# Recognition of a Laetiporus CBM1 domain-containing protein by a minibinder

The target was a CBM1 domain-containing protein from Laetiporus sulphureus 93-53, possibly a single domain of it: MTTFSTFVRTALVLVFVAQKAVAYRCYCVYPDGGSANTVSEICCVQTGGEWEGPTYCNVGADFGSFSRCCTDPSEGRENYHDSCYA

The starting design was a 73-residue minibinder: QYHYIVELISKSGDTKFKIDITSKGIKIKPKGKAPKSKREDFAKDMKHLVKSNPKNIKKAIEYMERAFDIVFN

The two are predicted to dock like this:
Amino acid sequence: MTTFSTFVRTALVLVFVAQKAVAYRCYCVYPDGGSANTVSEICCVQTGGEWEGPTYCNVGADFGSFSRCCTDPSEGRENYHDSCYA
Amino acid sequence: QYHYIVELISKSGDTKFKIDITSKGIKIKPKGKAPKSKREDFAKDMKHLVKSNPKNIKKAIEYMERAFDIVFN
Repeated sequence: MTTFSTFVRTALVLVFVAQKAVAYRCYCVYPDGGSANTVSEICCVQTGGEWEGPTYCNVGADFGSFSRCCTDPSEGRENYHDSCYA
Repeated sequence: QYHYIVELISKSGDTKFKIDITSKGIKIKPKGKAPKSKREDFAKDMKHLVKSNPKNIKKAIEYMERAFDIVFN
């Protein structure tokens, strides 16, 4: 009876072991292929990334918010691109 | 045929741009104390905003104003 309750609590403690996420470095790209350093910094700040100027943002595991910022049509950037790699 | 003259001045006064936009192109005169590389990068961004929004220069100017505010204020 008590053994089952003890086992459940022991299993919960083991579940909190942290998992390491892959970190991506990203930047925004103009339609002609040039690096958009100003846009990359803006998007890095706005999505909570770590700015590693002059060109790169460390966005962590999820670069989706950064990519959407680079290509944001409400900022006139619908034809821009982003480039991300680990 | 058009000629837009835009002045961007940061709240601190340390960063200024004087921008002339015509059908022939864009001329940007950076002024003030901001680092050269940062001024050059922003000038490049402004040129691309005009190129990317050729049918609505007033909208391109609005985009420039927002980007300027984020970067220099």

The site on the target combined a helical face, including T38, E41 and I42, with a loop carrying Y30, P31 and D32 and a patch formed by S74, E75 and G76. The binder met it with two helices. Helix 1 lay along the target's Y30 and T38, and helix 2 reached the target's I42 and E75.

All structures and binding effects described here were computed, and none were measured. Each step mutated the reference, meaning the best design up to that point, and was compared with it.

## 1. Y63F

Y63F was predicted to leave binding about unchanged. In binder helix 2, phenylalanine lay against the target's S74, E75 and G76 just as tyrosine had, suggesting that the hydroxyl contributed little. The starting design remained the reference.

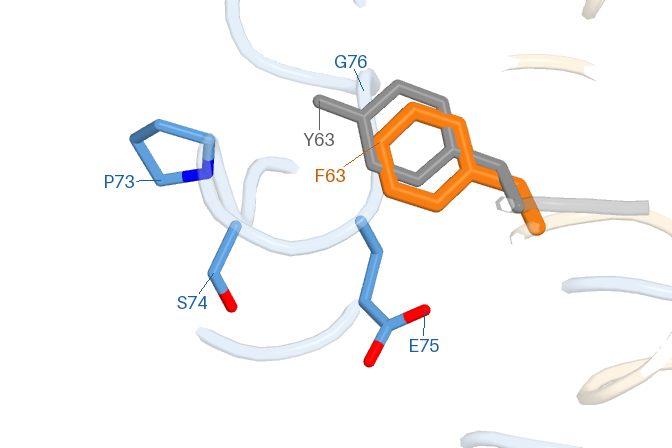
Y63F beside the target's P73, S74, E75 and G76, with the old side chain gray, the new one orange and target residues blue. In every panel, a dashed line is a polar contact in that particular model; a bond that most other predictions lack is treated as absent in the text.

## 2. H48Q and V71I

Against the reference, H48Q with V71I lost on predicted binding. In helix 1, glutamine kept histidine's contact with the target's Y30 but not its hydrogen bond to D32. In helix 2, the larger isoleucine extended from the target's I42 to T38 and E41, while binder Y63 slipped off the target's S74 and G76. The two effects could not be separated, and neither mutation was kept.

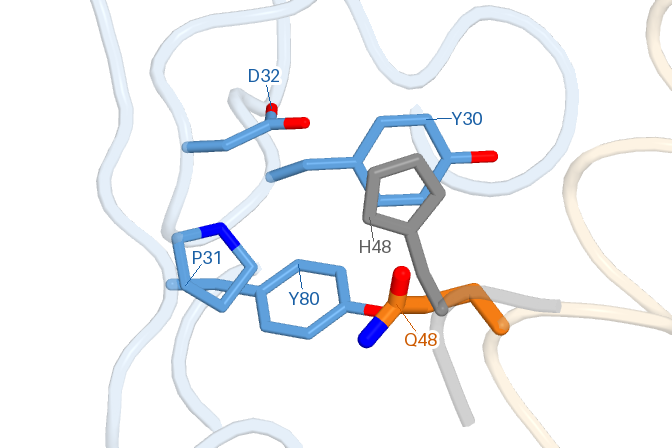
H48Q with the target's Y30, P31, D32 and Y80.

## 3. D41G and K44E

The variant carrying D41G and K44E was modelled to bind less well and was dropped. Binder D41 had rested against the target's N37 and made a backbone hydrogen bond to T38, whereas glycine only grazed the surface. Glutamate at 44 still touched the target's Y30, but binder F42 and D45 lost backbone hydrogen bonds. Glycine's flexibility may have loosened helix 1, though the charge reversal could also have contributed.

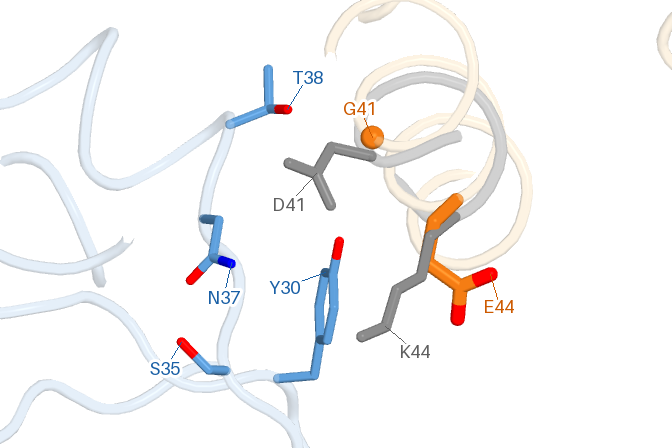
D41G and K44E with the target's Y30, S35, N37 and T38.

## 4. H48L

In silico, affinity declined sharply with H48L, which was rejected. Histidine had lain against the target's Y30 and hydrogen-bonded to D32; with leucine, the binder could not be placed reliably. A side chain that is neither polar nor aromatic plausibly suited this loop poorly.

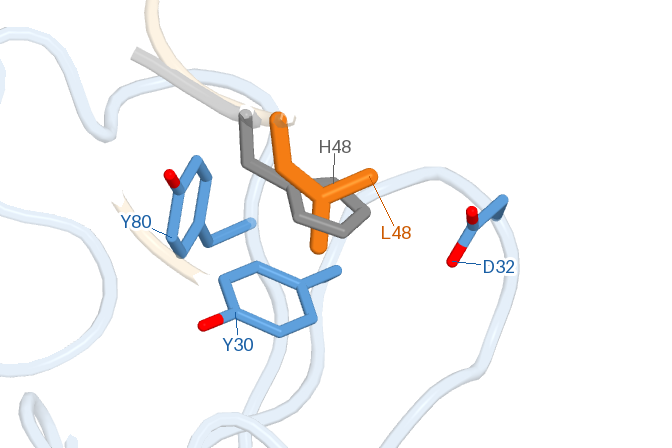
H48L, with the variant laid onto the earlier design's pose, beside the target's Y30, D32 and Y80.

## 5. S52Y

Predicted binding moved upward after S52Y. Serine, late in helix 1, had only brushed the target's P31, G76 and Y80. Tyrosine was large enough to settle against P31, and aromatic rings pair well with proline, which may explain the gain. Binder N53 also hydrogen-bonded to the backbone of the target's G76, although binder Y63 left S74 and E75. This variant became the reference.

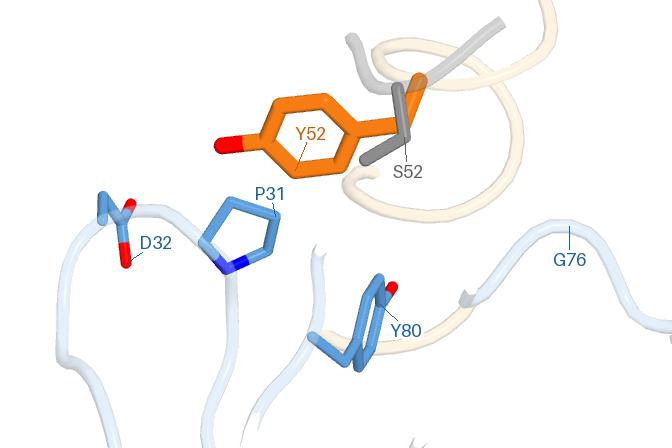
S52Y with the target's P31, D32, G76 and Y80.

## 6. A67L

A67L probably made a worse binder, by computation, and was discarded. Alanine in helix 2 already touched the target's I42, and leucine found no further partner. Polar contacts along helix 1 rearranged, and the salt bridge from binder K38 to target E41 disappeared, as did binder I70's contact with target V45. The extra bulk may have nudged the binder out of position.

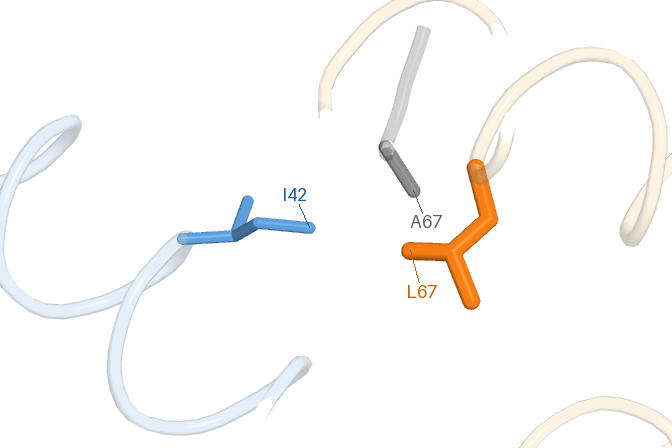
A67L with the target's I42.

## 7. K38F and Y52F

Together, K38F and Y52F were expected to weaken binding greatly. Phenylalanine at 38 gave up the salt bridge to the target's E41 and scarcely reached T38, while binder D41 and F42 lost their hydrogen bonds to the target. Phenylalanine at 52 still met the target's P31 and also touched D32. The visible damage centered near position 38, but the missing hydroxyl at 52 could not be ruled out as a cause. Neither mutation was retained.

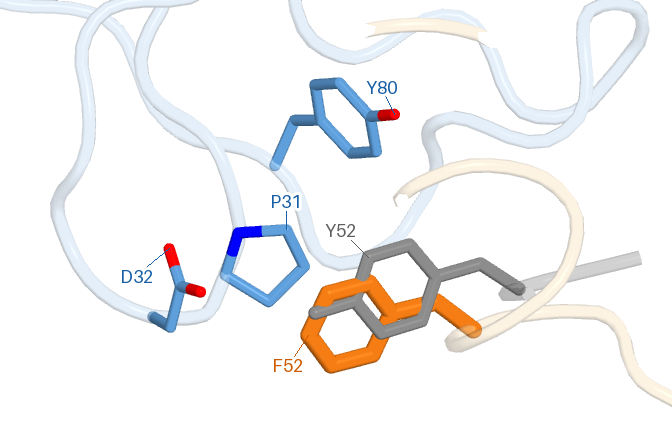
Y52F with the target's P31, D32 and Y80.

## 8. D45A and Y63D

D45A with Y63D fell behind the reference in predicted binding and was set aside. Alanine preserved aspartate's backbone hydrogen bond to the target's Y30 and its contact with T38. At 63, a ring that now rested against the target's I42 gave way to a negative charge near E75. Repulsion there was a plausible cause, though not an isolated one, and binder H48, Y52 and N53 also lost interactions.

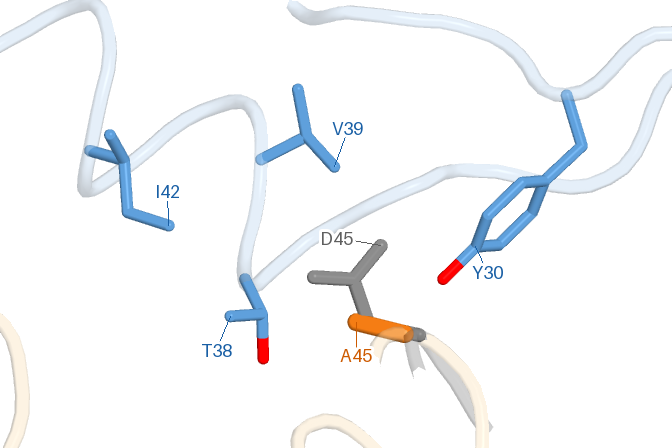
D45A with the target's Y30, T38, V39 and I42.

## 9. Y63R and V71I

The variant with Y63R and V71I was modelled to bind better. Arginine exchanged tyrosine's contact with the target's I42 for a place along E75, hydrogen-bonding to the backbone of S74 and E75. Its long, positive side chain, rich in donors, appeared well matched to this acidic patch. Isoleucine at 71 added the target's T38 to valine's contacts with E41 and I42. The credit could not be divided, and both mutations entered the reference.

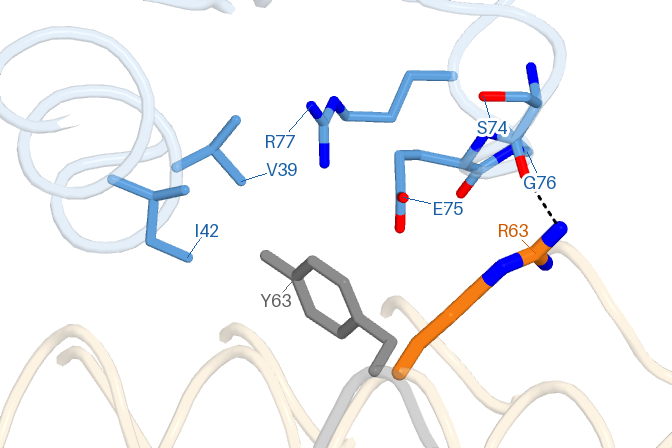
Y63R with the target's V39, I42, S74, E75, G76 and R77.

## 10. D45V

Computed affinity dropped steeply with D45V, and no dependable binding pose emerged. Binder D45 had hydrogen-bonded to the target's Y30 and sat against T38. Alanine had kept a pose here in step 8, so the lost carboxylate may not have been the whole cause: valine's branched shape is awkward in a helix and may have crowded the interface. Aspartate stayed.

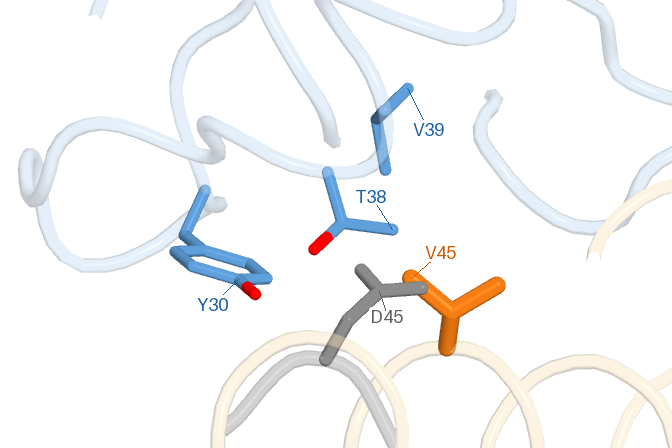
D45V with the target's Y30, T38 and V39.

## 11. R63K

R63K shifted predicted binding downward and was not adopted. Lysine retained the positive charge and the contact with the target's E75 but lost the hydrogen bonds to the S74 and E75 backbone. This suggested that the reach and geometry of arginine's guanidinium group mattered beyond charge alone.

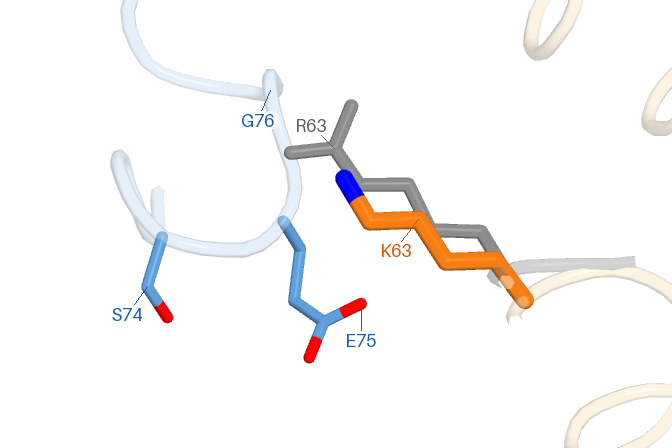
R63K with the target's S74, E75 and G76.

## 12. N53I

N53I gave what was probably a much worse binder in the model, and was rejected. In this reference, the asparagine in the binder's loop only skimmed the target's G76, and isoleucine made no consistent contact. The contacts did not explain so large a loss. Asparagine may have supported a loop conformation that isoleucine adopts poorly.

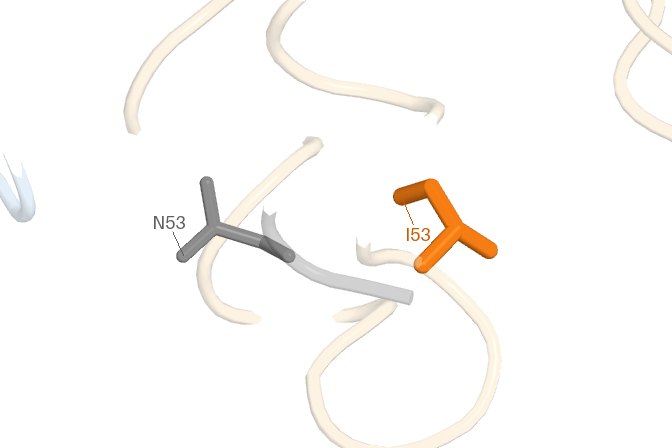
N53I, with the old binder laid onto the new pose and no target residue close enough to be drawn.

## 13. H48Q and R63F

H48Q with R63F was predicted to weaken binding severely, and the pair was dropped. Glutamine touched the target's Y30 as histidine did, which by now lacked its bond to D32. Phenylalanine turned to the target's I42, abandoning the hydrogen bonds at S74 and E75, and new contacts from binder D45 did not compensate. Phenylalanine had matched tyrosine in step 1, but here it replaced arginine; H48Q may have added to the cost.

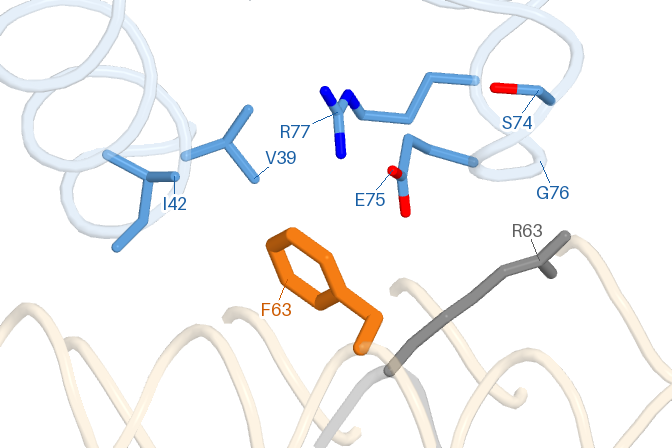
R63F with the target's V39, I42, S74, E75, G76 and R77.

## 14. R66K and A67L

Compared with the reference, R66K with A67L lost on modelled binding and was discarded. Lysine in helix 2 maintained the salt bridge to the target's E75. Leucine pressed against the target's I42, which alanine now only grazed, and binder I70 again lost the target's V45. The resemblance to step 6 pointed toward leucine, without clearing lysine.

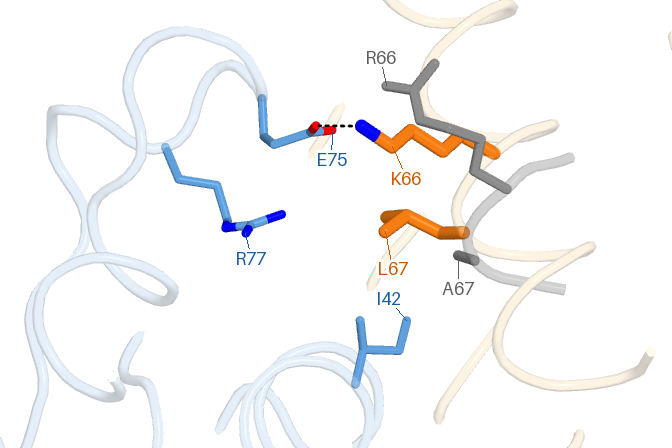
R66K and A67L with the target's I42, E75 and R77.

## 15. A60N and E62P

With A60N and E62P, the binder was expected to bind better. Neither helix 2 position made lasting contact with the target, before or after. Elsewhere, binder Y52 gained a hydrogen bond to the target's D32 and binder N53 regained its bond to the G76 backbone, while binder R63 lost its bond to the E75 backbone. The effect was presumably indirect, perhaps a reshaping of the early part of helix 2. Both mutations were carried into the new reference.

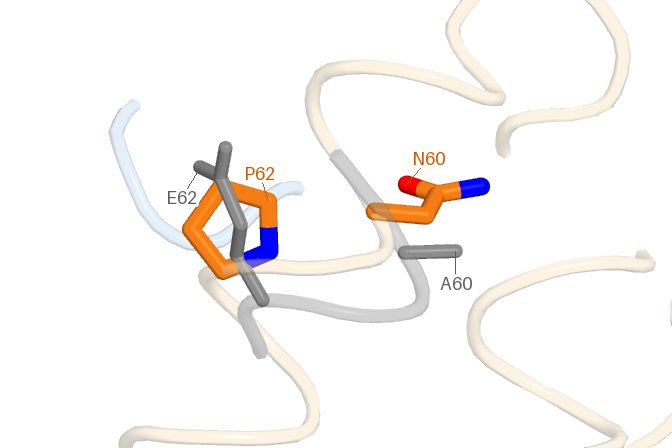
A60N and E62P, with no target residue close enough to be drawn.

## 16. R63L and A67V

In silico, R63L with A67V lowered affinity, and neither was kept. Leucine still lay along the target's E75 but could not replace arginine's hydrogen bond to the S74 backbone. Valine made firmer contact than alanine with the target's I42, yet binder I70 withdrew from V45 and Q46, and binder Y52 lost its bond to D32. Both mutations echoed earlier losses at their positions, so either could have been responsible.

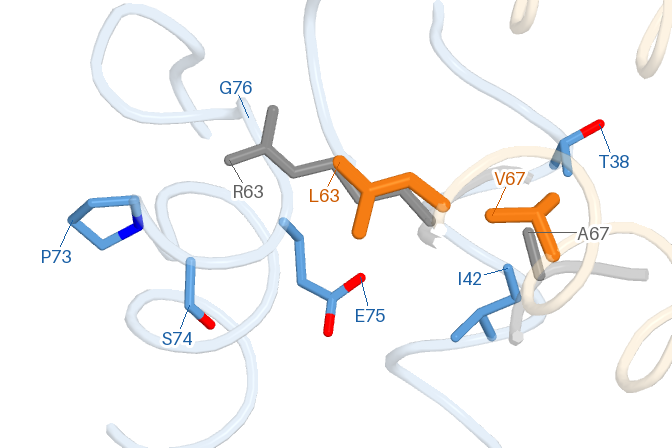
R63L and A67V with the target's T38, I42, P73, S74, E75 and G76.

## 17. K38N and I70W

Predicted binding went down after K38N and I70W, so the reference stood. Asparagine, short and uncharged, lost lysine's salt bridge to the target's E41 and found no stable substitute. Tryptophan in helix 2 covered the same target residues as isoleucine, I42, V45 and Q46, despite its size. The lost bridge was the more visible explanation, though neither mutation was tested alone.

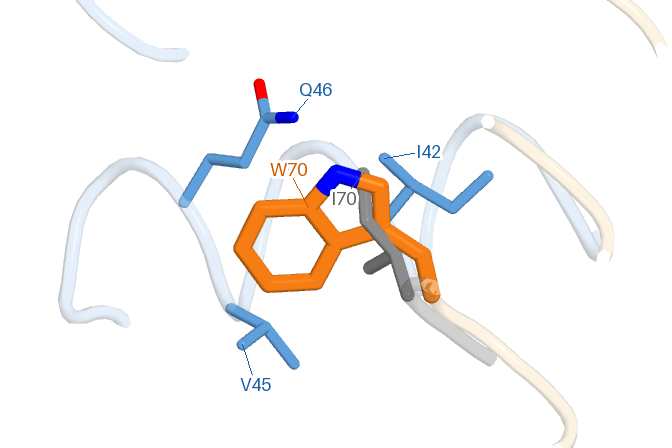
I70W with the target's I42, V45 and Q46.

## The final design and the target's preferences

The best design overall came from step 15 and carried S52Y, A60N, E62P, Y63R and V71I: QYHYIVELISKSGDTKFKIDITSKGIKIKPKGKAPKSKREDFAKDMKHLVKYNPKNIKKNIPRMERAFDIIFN

It was predicted to bind far better than the starting design, with a confidently modelled interface.

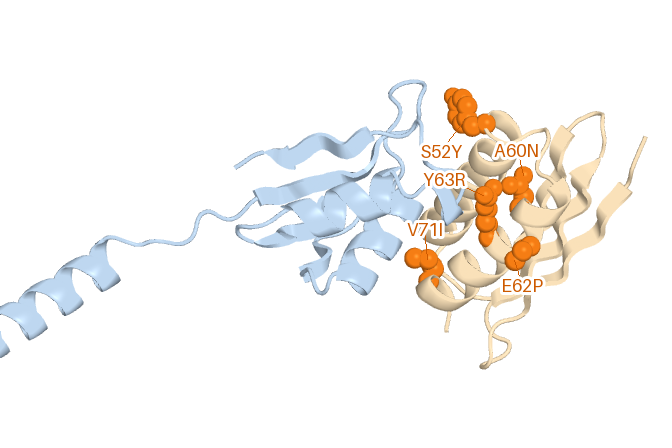
The whole final complex, with the target pale blue, the binder pale orange and the side chains that differ from the start as orange spheres.

Along binder helix 1, the predictions favored aspartate at 45, beside the target's Y30 and T38, histidine at 48 against Y30, and tyrosine at 52 to cover P31 and hydrogen-bond to D32. Asparagine was preferred at 53, near the target's G76. Binder K38, paired with the target's E41, and binder D41, at its N37 and T38, also appeared worth keeping, although they were changed only alongside other positions.

On helix 2, the predictions favored arginine at 63 for the target's S74 backbone, with a positive residue at 66 facing E75. Isoleucines at 70 and 71 covered the surface around the target's I42, while position 67 did best as a small alanine. Away from the interface, N60 and P62 were favored as a pair.

The changes to avoid, on these predictions, were aliphatic replacements for the polar residues at 45, 48 and 53, added bulk at 67 and even the conservative lysine at 63, and probably also an acidic group near the target's E75 or loss of the positive charge at binder position 38.